Scientist: The target is a bacterial DUF2958 domain-containing protein, possibly just one domain of it: MKLLTKTLLNRFGAVGRQEESADPLVIAKFFNPTGAGTWYATEFDPDSKEFFGFVSIFGDHNDEWGYFSLAELESYQGKFGLGIERDLYFDEQRISEVVPGAKL
The starting antibody Fv, numbered sequentially along each chain, is: VH: EVQLVESGGVLVKPGGSLKLSCAASGFTLSTYPMSWVRQTPEKRLEWVATIKESGKSKYYTDDVKGRFTVSRDNARNNLFLQMSHLRSEDTGIYYCSRVYHQMIFDFWGRGTTLTVSS VL: DIQMTQSPTSLSVSVGETVTITCRISENVGFRVAWYQQKEGKSPQLLVYAALVLADGVPSRFSGSGSGTQYSLKINSLQSEDFGNYYCQHYLELPPTFGGGTKVEIK

Where does it sit?

Colleague: Mostly on loops. The heavy chain meets the target's Phe31, its stretch from Arg86 to Gln93, and Glu97 to Pro100. The light chain reaches the target's Thr34, Phe80, Leu82, Glu85 and Tyr89. All structures and binding effects here are computational predictions, with no experimental measurements behind them.

Scientist: In CDR-H3, heavy Gln102 packs against the target's Phe31 and Asp87 and hydrogen-bonds to its Arg86 backbone. Does heavy Q102N raise, lower or preserve binding?

Colleague: It raises predicted binding, so this candidate becomes the parent. Asn102 keeps those contacts, adds packing on the target's Leu88 and Tyr89, and bonds to the Leu88 backbone. Heavy His101 also gains the target's Pro33. The shorter amide probably fits this loop more closely.

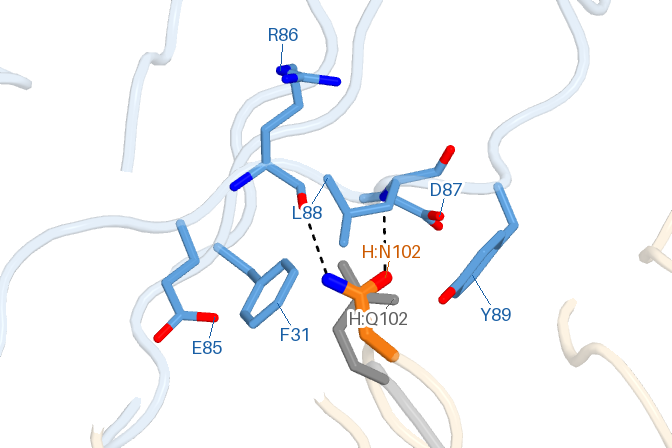
Heavy Q102N beside target Phe31 and Glu85 to Tyr89, with the old side chain gray, the new one orange and target residues blue. Dashes in these pictures mark polar contacts in a single prediction; the text counts only contacts that most of the models share.

Scientist: Heavy Ser57 hydrogen-bonds to the target's Asp91, while light Glu93 grazes its Tyr89. Would heavy S57H with light E93F disrupt binding?

Colleague: Yes, predicted binding is severely disrupted, and the parent stays. The complex cannot be placed reliably, so there are no new contacts to interpret. Either bulky ring might crowd the interface.

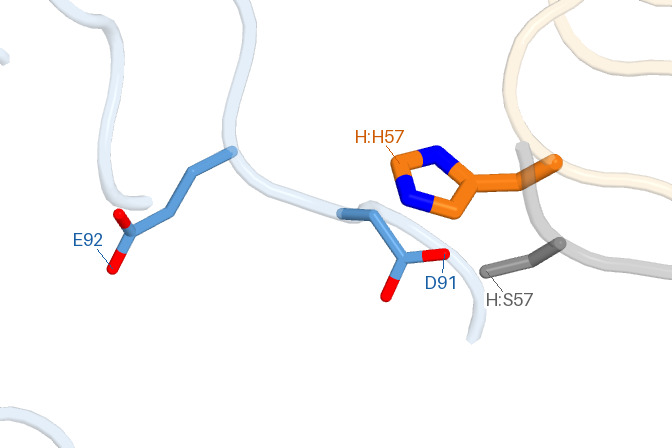
Heavy S57H with target Asp91 and Glu92.

Scientist: Heavy Ser54, in CDR-H2, rests against the target's Gln93. Should I worry about heavy S54P?

Colleague: Yes, binding is predicted to worsen sharply, so it is dropped. Pro54 only brushes the target's Asp91 and Gln93, and heavy His101 loses the target's Pro33. Proline restricts the backbone and cannot donate a hydrogen bond, which probably suits this loop poorly.

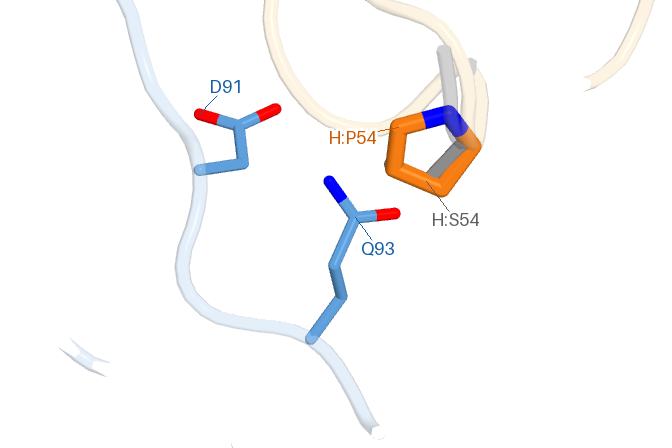
Heavy S54P with target Asp91 and Gln93.

Scientist: Heavy Lys52 forms a salt bridge with the target's Asp87, bonds to its Tyr89 backbone, and packs on Tyr89 and Asp91. What does heavy K52R do to binding?

Colleague: It preserves predicted binding, and the parent stands. Arg52 makes the same contacts but comes near the target's like-charged Lys29, while heavy His101 loses the target's Pro33. Either positive side chain seems to serve here.

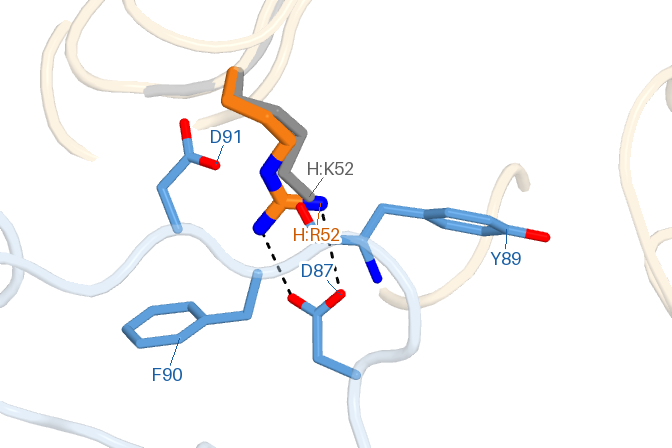
Heavy K52R with target Asp87, Tyr89, Phe90 and Asp91.

Scientist: Light Tyr49, in the framework, skims the target's Pro33, and light Leu92 skims its Leu88 and Tyr89. Would light Y49R/L92F disrupt binding?

Colleague: Yes, heavily in the prediction, so neither is kept. Arg49 remains marginal and Phe92 has no lasting target contact. Heavy Asn102 loses its bond to the target's Arg86 and its packing on Leu88. These light positions may support CDR-H3, though their effects cannot be separated.

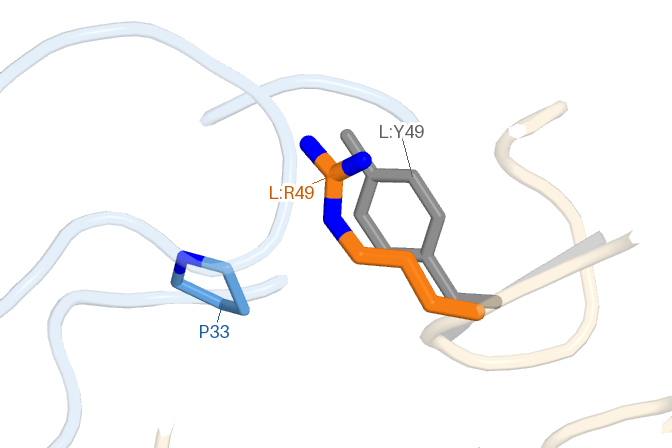
Light Y49R with target Pro33.

Scientist: Heavy Glu53 pairs with the target's Lys29 but lies near its like-charged Asp87. Heavy Ser54 touches the target's Gln93, heavy His101 its Phe31 and Pro33, and light Leu52 its Phe80. Is heavy E53Q/S54T/H101R with light L52F cause for concern?

Colleague: No, it should enhance binding, and all four enter the parent. Gln53 and Thr54 hydrogen-bond to the target's Asp91, and Gln53 also to its Gln93. Arg101 bonds to the target backbone at Asn32, Pro33 and Gly35, while Phe52 covers the target's Thr34, Lys79 and Phe80. Heavy Lys52 switches its salt bridge from Asp87 to Asp91. Less repulsion, added hydrogen bonds and broader packing could all contribute, but no substitution is isolated.

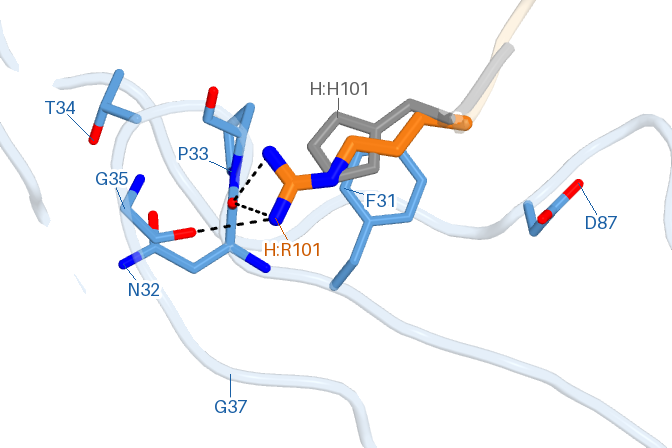
Heavy H101R with target Phe31 to Gly35, Gly37 and Asp87.

Scientist: Heavy Thr31 now touches the target's Val98, and heavy Lys52 packs on its Tyr89 and pairs with Asp91. Does heavy T31A/K52R raise, lower or preserve binding?

Colleague: It raises computed binding, and both carry forward. Ala31 still touches Val98. Arg52 keeps the salt bridge and adds bonds to the target backbone at Leu88 and Phe90. K52R alone made no difference earlier, so either the remodelled surroundings suit arginine's broad, hydrogen-bonding tip, or Ala31 contributes, or both.

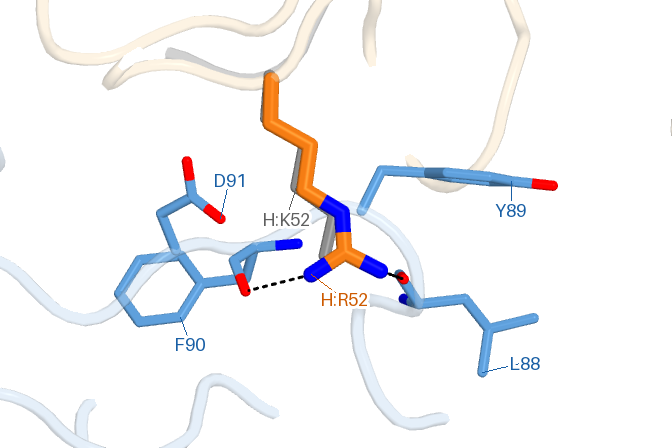
Heavy K52R with target Leu88 to Asp91.

Scientist: Heavy Pro33 lies at the edge of the target's Tyr89, and light Gly30 at the edge of its Leu82. Would heavy P33N with light G30R disrupt binding?

Colleague: No, predicted binding looks undisturbed, and the parent remains. Asn33 bonds to the Tyr89 backbone, while Arg30 stays peripheral. Heavy Thr54 loses its backbone bond to the target's Asp91, so gains and losses may cancel.

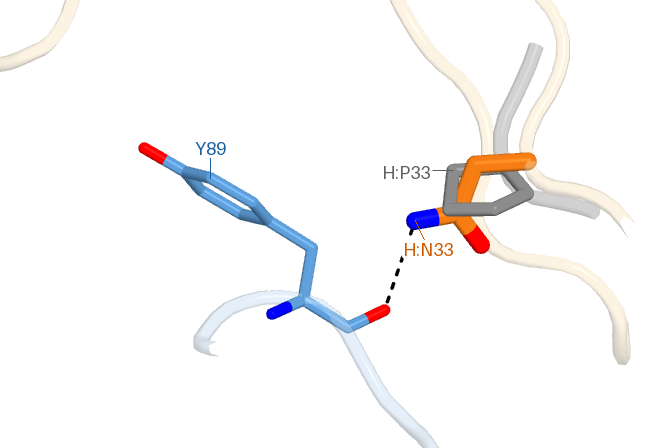
Heavy P33N with target Tyr89.

Scientist: Heavy Gly55 brushes the target's Asp91, and heavy Asn102 sits against its Phe31, bonded to the Arg86 and Leu88 backbone. Should I be uneasy about heavy G55S/N102L?

Colleague: Yes, binding is predicted to fall steeply, so both are discarded. Ser55 still only brushes Asp91. Leu102 packs on the target's Phe31, Leu88 and Tyr89, but the backbone bonds vanish. That suggests the spot needs an amide, although losing glycine's flexibility could matter too.

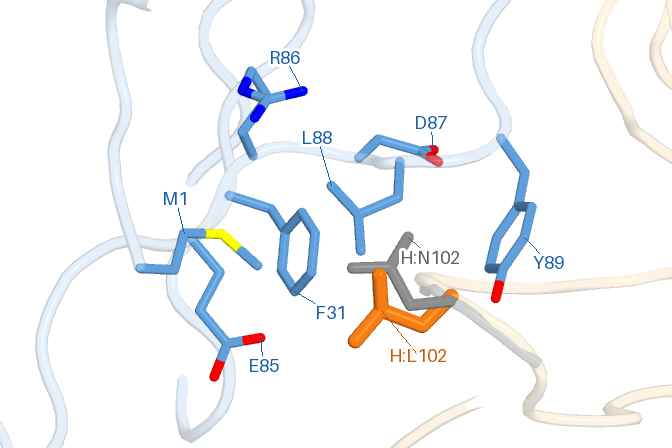
Heavy N102L with target Met1, Phe31 and Glu85 to Tyr89.

Scientist: Light Gly30 hardly reaches the target's Leu82. How does light G30V affect binding?

Colleague: Predicted binding is preserved, and we keep the parent. Val30 makes little more contact than glycine. With the arginine result, that suggests a tolerant position on the rim.

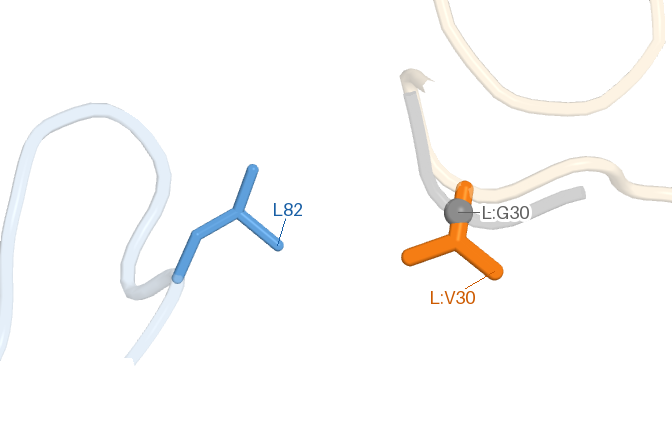
Light G30V with target Leu82.

Scientist: Heavy Ser30 hydrogen-bonds to the target's Glu97 and, through its own backbone, to Gln93. Heavy Ser57 no longer has a consistent target contact. Would heavy S30R/S57T disrupt binding?

Colleague: No, it enhances modelled binding, giving a new parent. Arg30 keeps the Gln93 bond and lies against Glu97, while Thr57 just reaches the target's Asp91. Heavy Arg101 also bonds to the target's Pro33 backbone. A positive charge plausibly suits this acidic patch, but no salt bridge appears, and neither substitution can be credited alone.

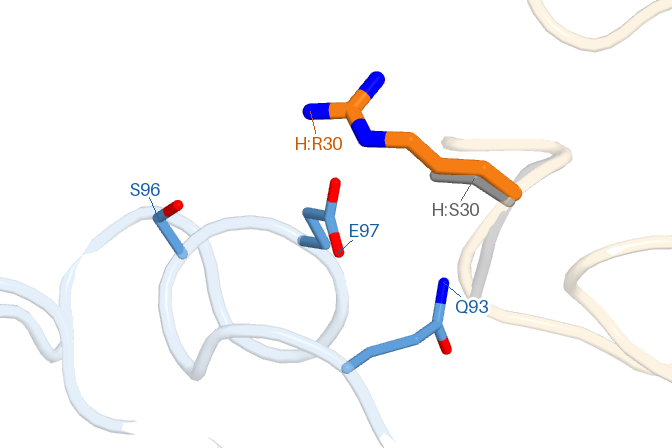
Heavy S30R with target Gln93, Ser96 and Glu97.

Scientist: Heavy Thr28 now only grazes the target's Glu97 and Pro100. Might heavy T28N wreck binding?

Colleague: No, it seems to leave predicted binding alone, so the parent holds. Asn28 merely grazes Pro100, and probably neither residue contributes much at this edge.

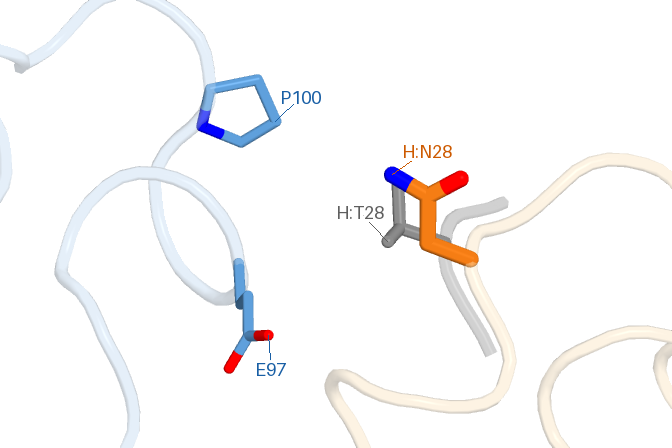
Heavy T28N with target Glu97 and Pro100.

Scientist: Light Phe31 packs against the target's Phe80 and Leu82, and light Arg32 forms a salt bridge with its Glu85. Does light F31Y/R32G raise, lower or preserve binding?

Colleague: It lowers predicted binding and is set aside. Tyr31 bonds to Glu85 and touches the target's Pro33 and Leu82, but leaves Phe80. Gly32 loses touch with the target. The new hydrogen bonding probably cannot repay the lost charge pair and aromatic packing, though the two substitutions are not separated.

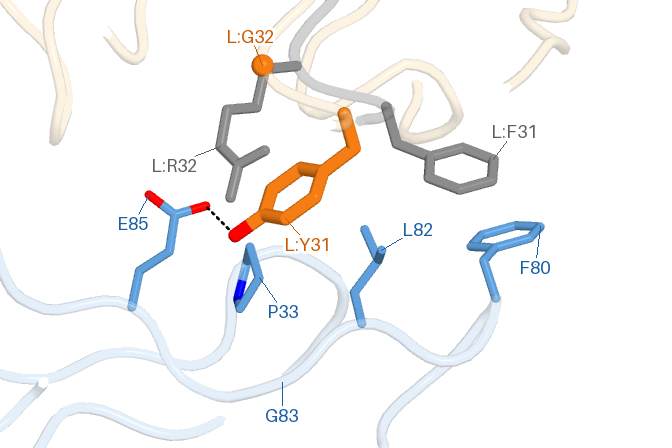
Light F31Y/R32G with target Pro33, Phe80, Leu82, Gly83 and Glu85.

Scientist: Heavy Thr28 still skirts the target's Glu97 and Pro100, and light Glu93 has no persistent target contact. Would heavy T28N with light E93R disrupt binding?

Colleague: No, computed binding looks undisturbed, and the parent is unchanged. This time Asn28 bonds to the Glu97 backbone, while Arg93 stays clear of the target. An extra hydrogen bond on the rim may be worth little, since water competes for it.

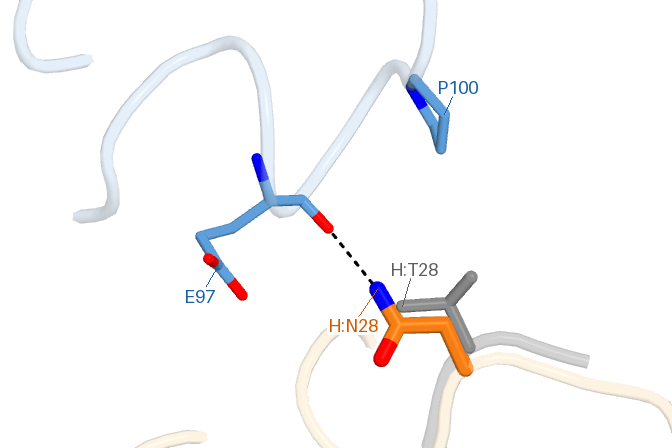
Heavy T28N with target Glu97 and Pro100.

Scientist: Heavy Lys58, in CDR-H2, makes no regular contact with the target. Should heavy K58T worry me?

Colleague: No, predicted binding stays about level, so it is not adopted. Thr58 is also out of contact, which probably explains the indifference, although heavy Thr54 regains packing on the target's Gln93.

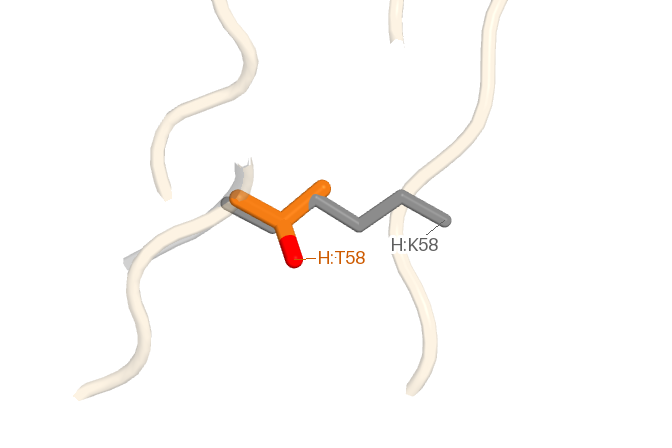
Heavy K58T, with no target residue near enough to draw.

Scientist: Which design comes out best overall?

Colleague: The one carrying heavy S30R/T31A/K52R/E53Q/S54T/S57T/H101R/Q102N and light L52F. It is predicted to bind far better than the start, with a confidently modelled interface: VH: EVQLVESGGVLVKPGGSLKLSCAASGFTLRAYPMSWVRQTPEKRLEWVATIRQTGKTKYYTDDVKGRFTVSRDNARNNLFLQMSHLRSEDTGIYYCSRVYRNMIFDFWGRGTTLTVSS VL: DIQMTQSPTSLSVSVGETVTITCRISENVGFRVAWYQQKEGKSPQLLVYAAFVLADGVPSRFSGSGSGTQYSLKINSLQSEDFGNYYCQHYLELPPTFGGGTKVEIK

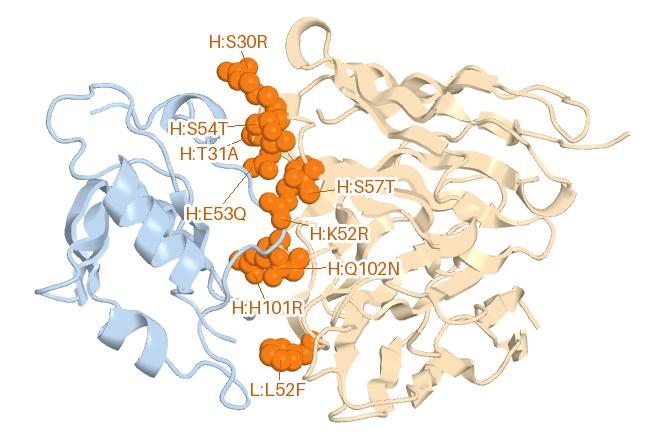
The whole final complex, with the target pale blue, the binder pale orange and side chains differing from the start as orange spheres.

Scientist: So what does this target want from a binder?

Colleague: The predictions favor polar side chains that reach its exposed loop backbone. The clearest case is a short amide at heavy 102, bonding to the target's Arg86 and Leu88. With support only from combined substitutions, they also favor arginine at heavy 101 for the target's Asn32 to Gly35, and heavy Arg52, Gln53 and Thr54 around its Asp91.

Positive side chains appear to suit the acidic spots, with light Arg32 at the target's Glu85 and heavy Arg30 beside its Glu97. Light Phe31 and Phe52 supply aromatic cover for the target's Phe80, while heavy Met103 and light Leu94 pack on its Tyr89. Heavy 28 and 58 and light 30 look tolerant.

The predictions argue against proline at heavy 54. Less certainly, because these came in pairs, they discourage leucine at heavy 102, removing light Arg32, a bulky ring at heavy 57 or light 93, and altering light Tyr49 and Leu92 together.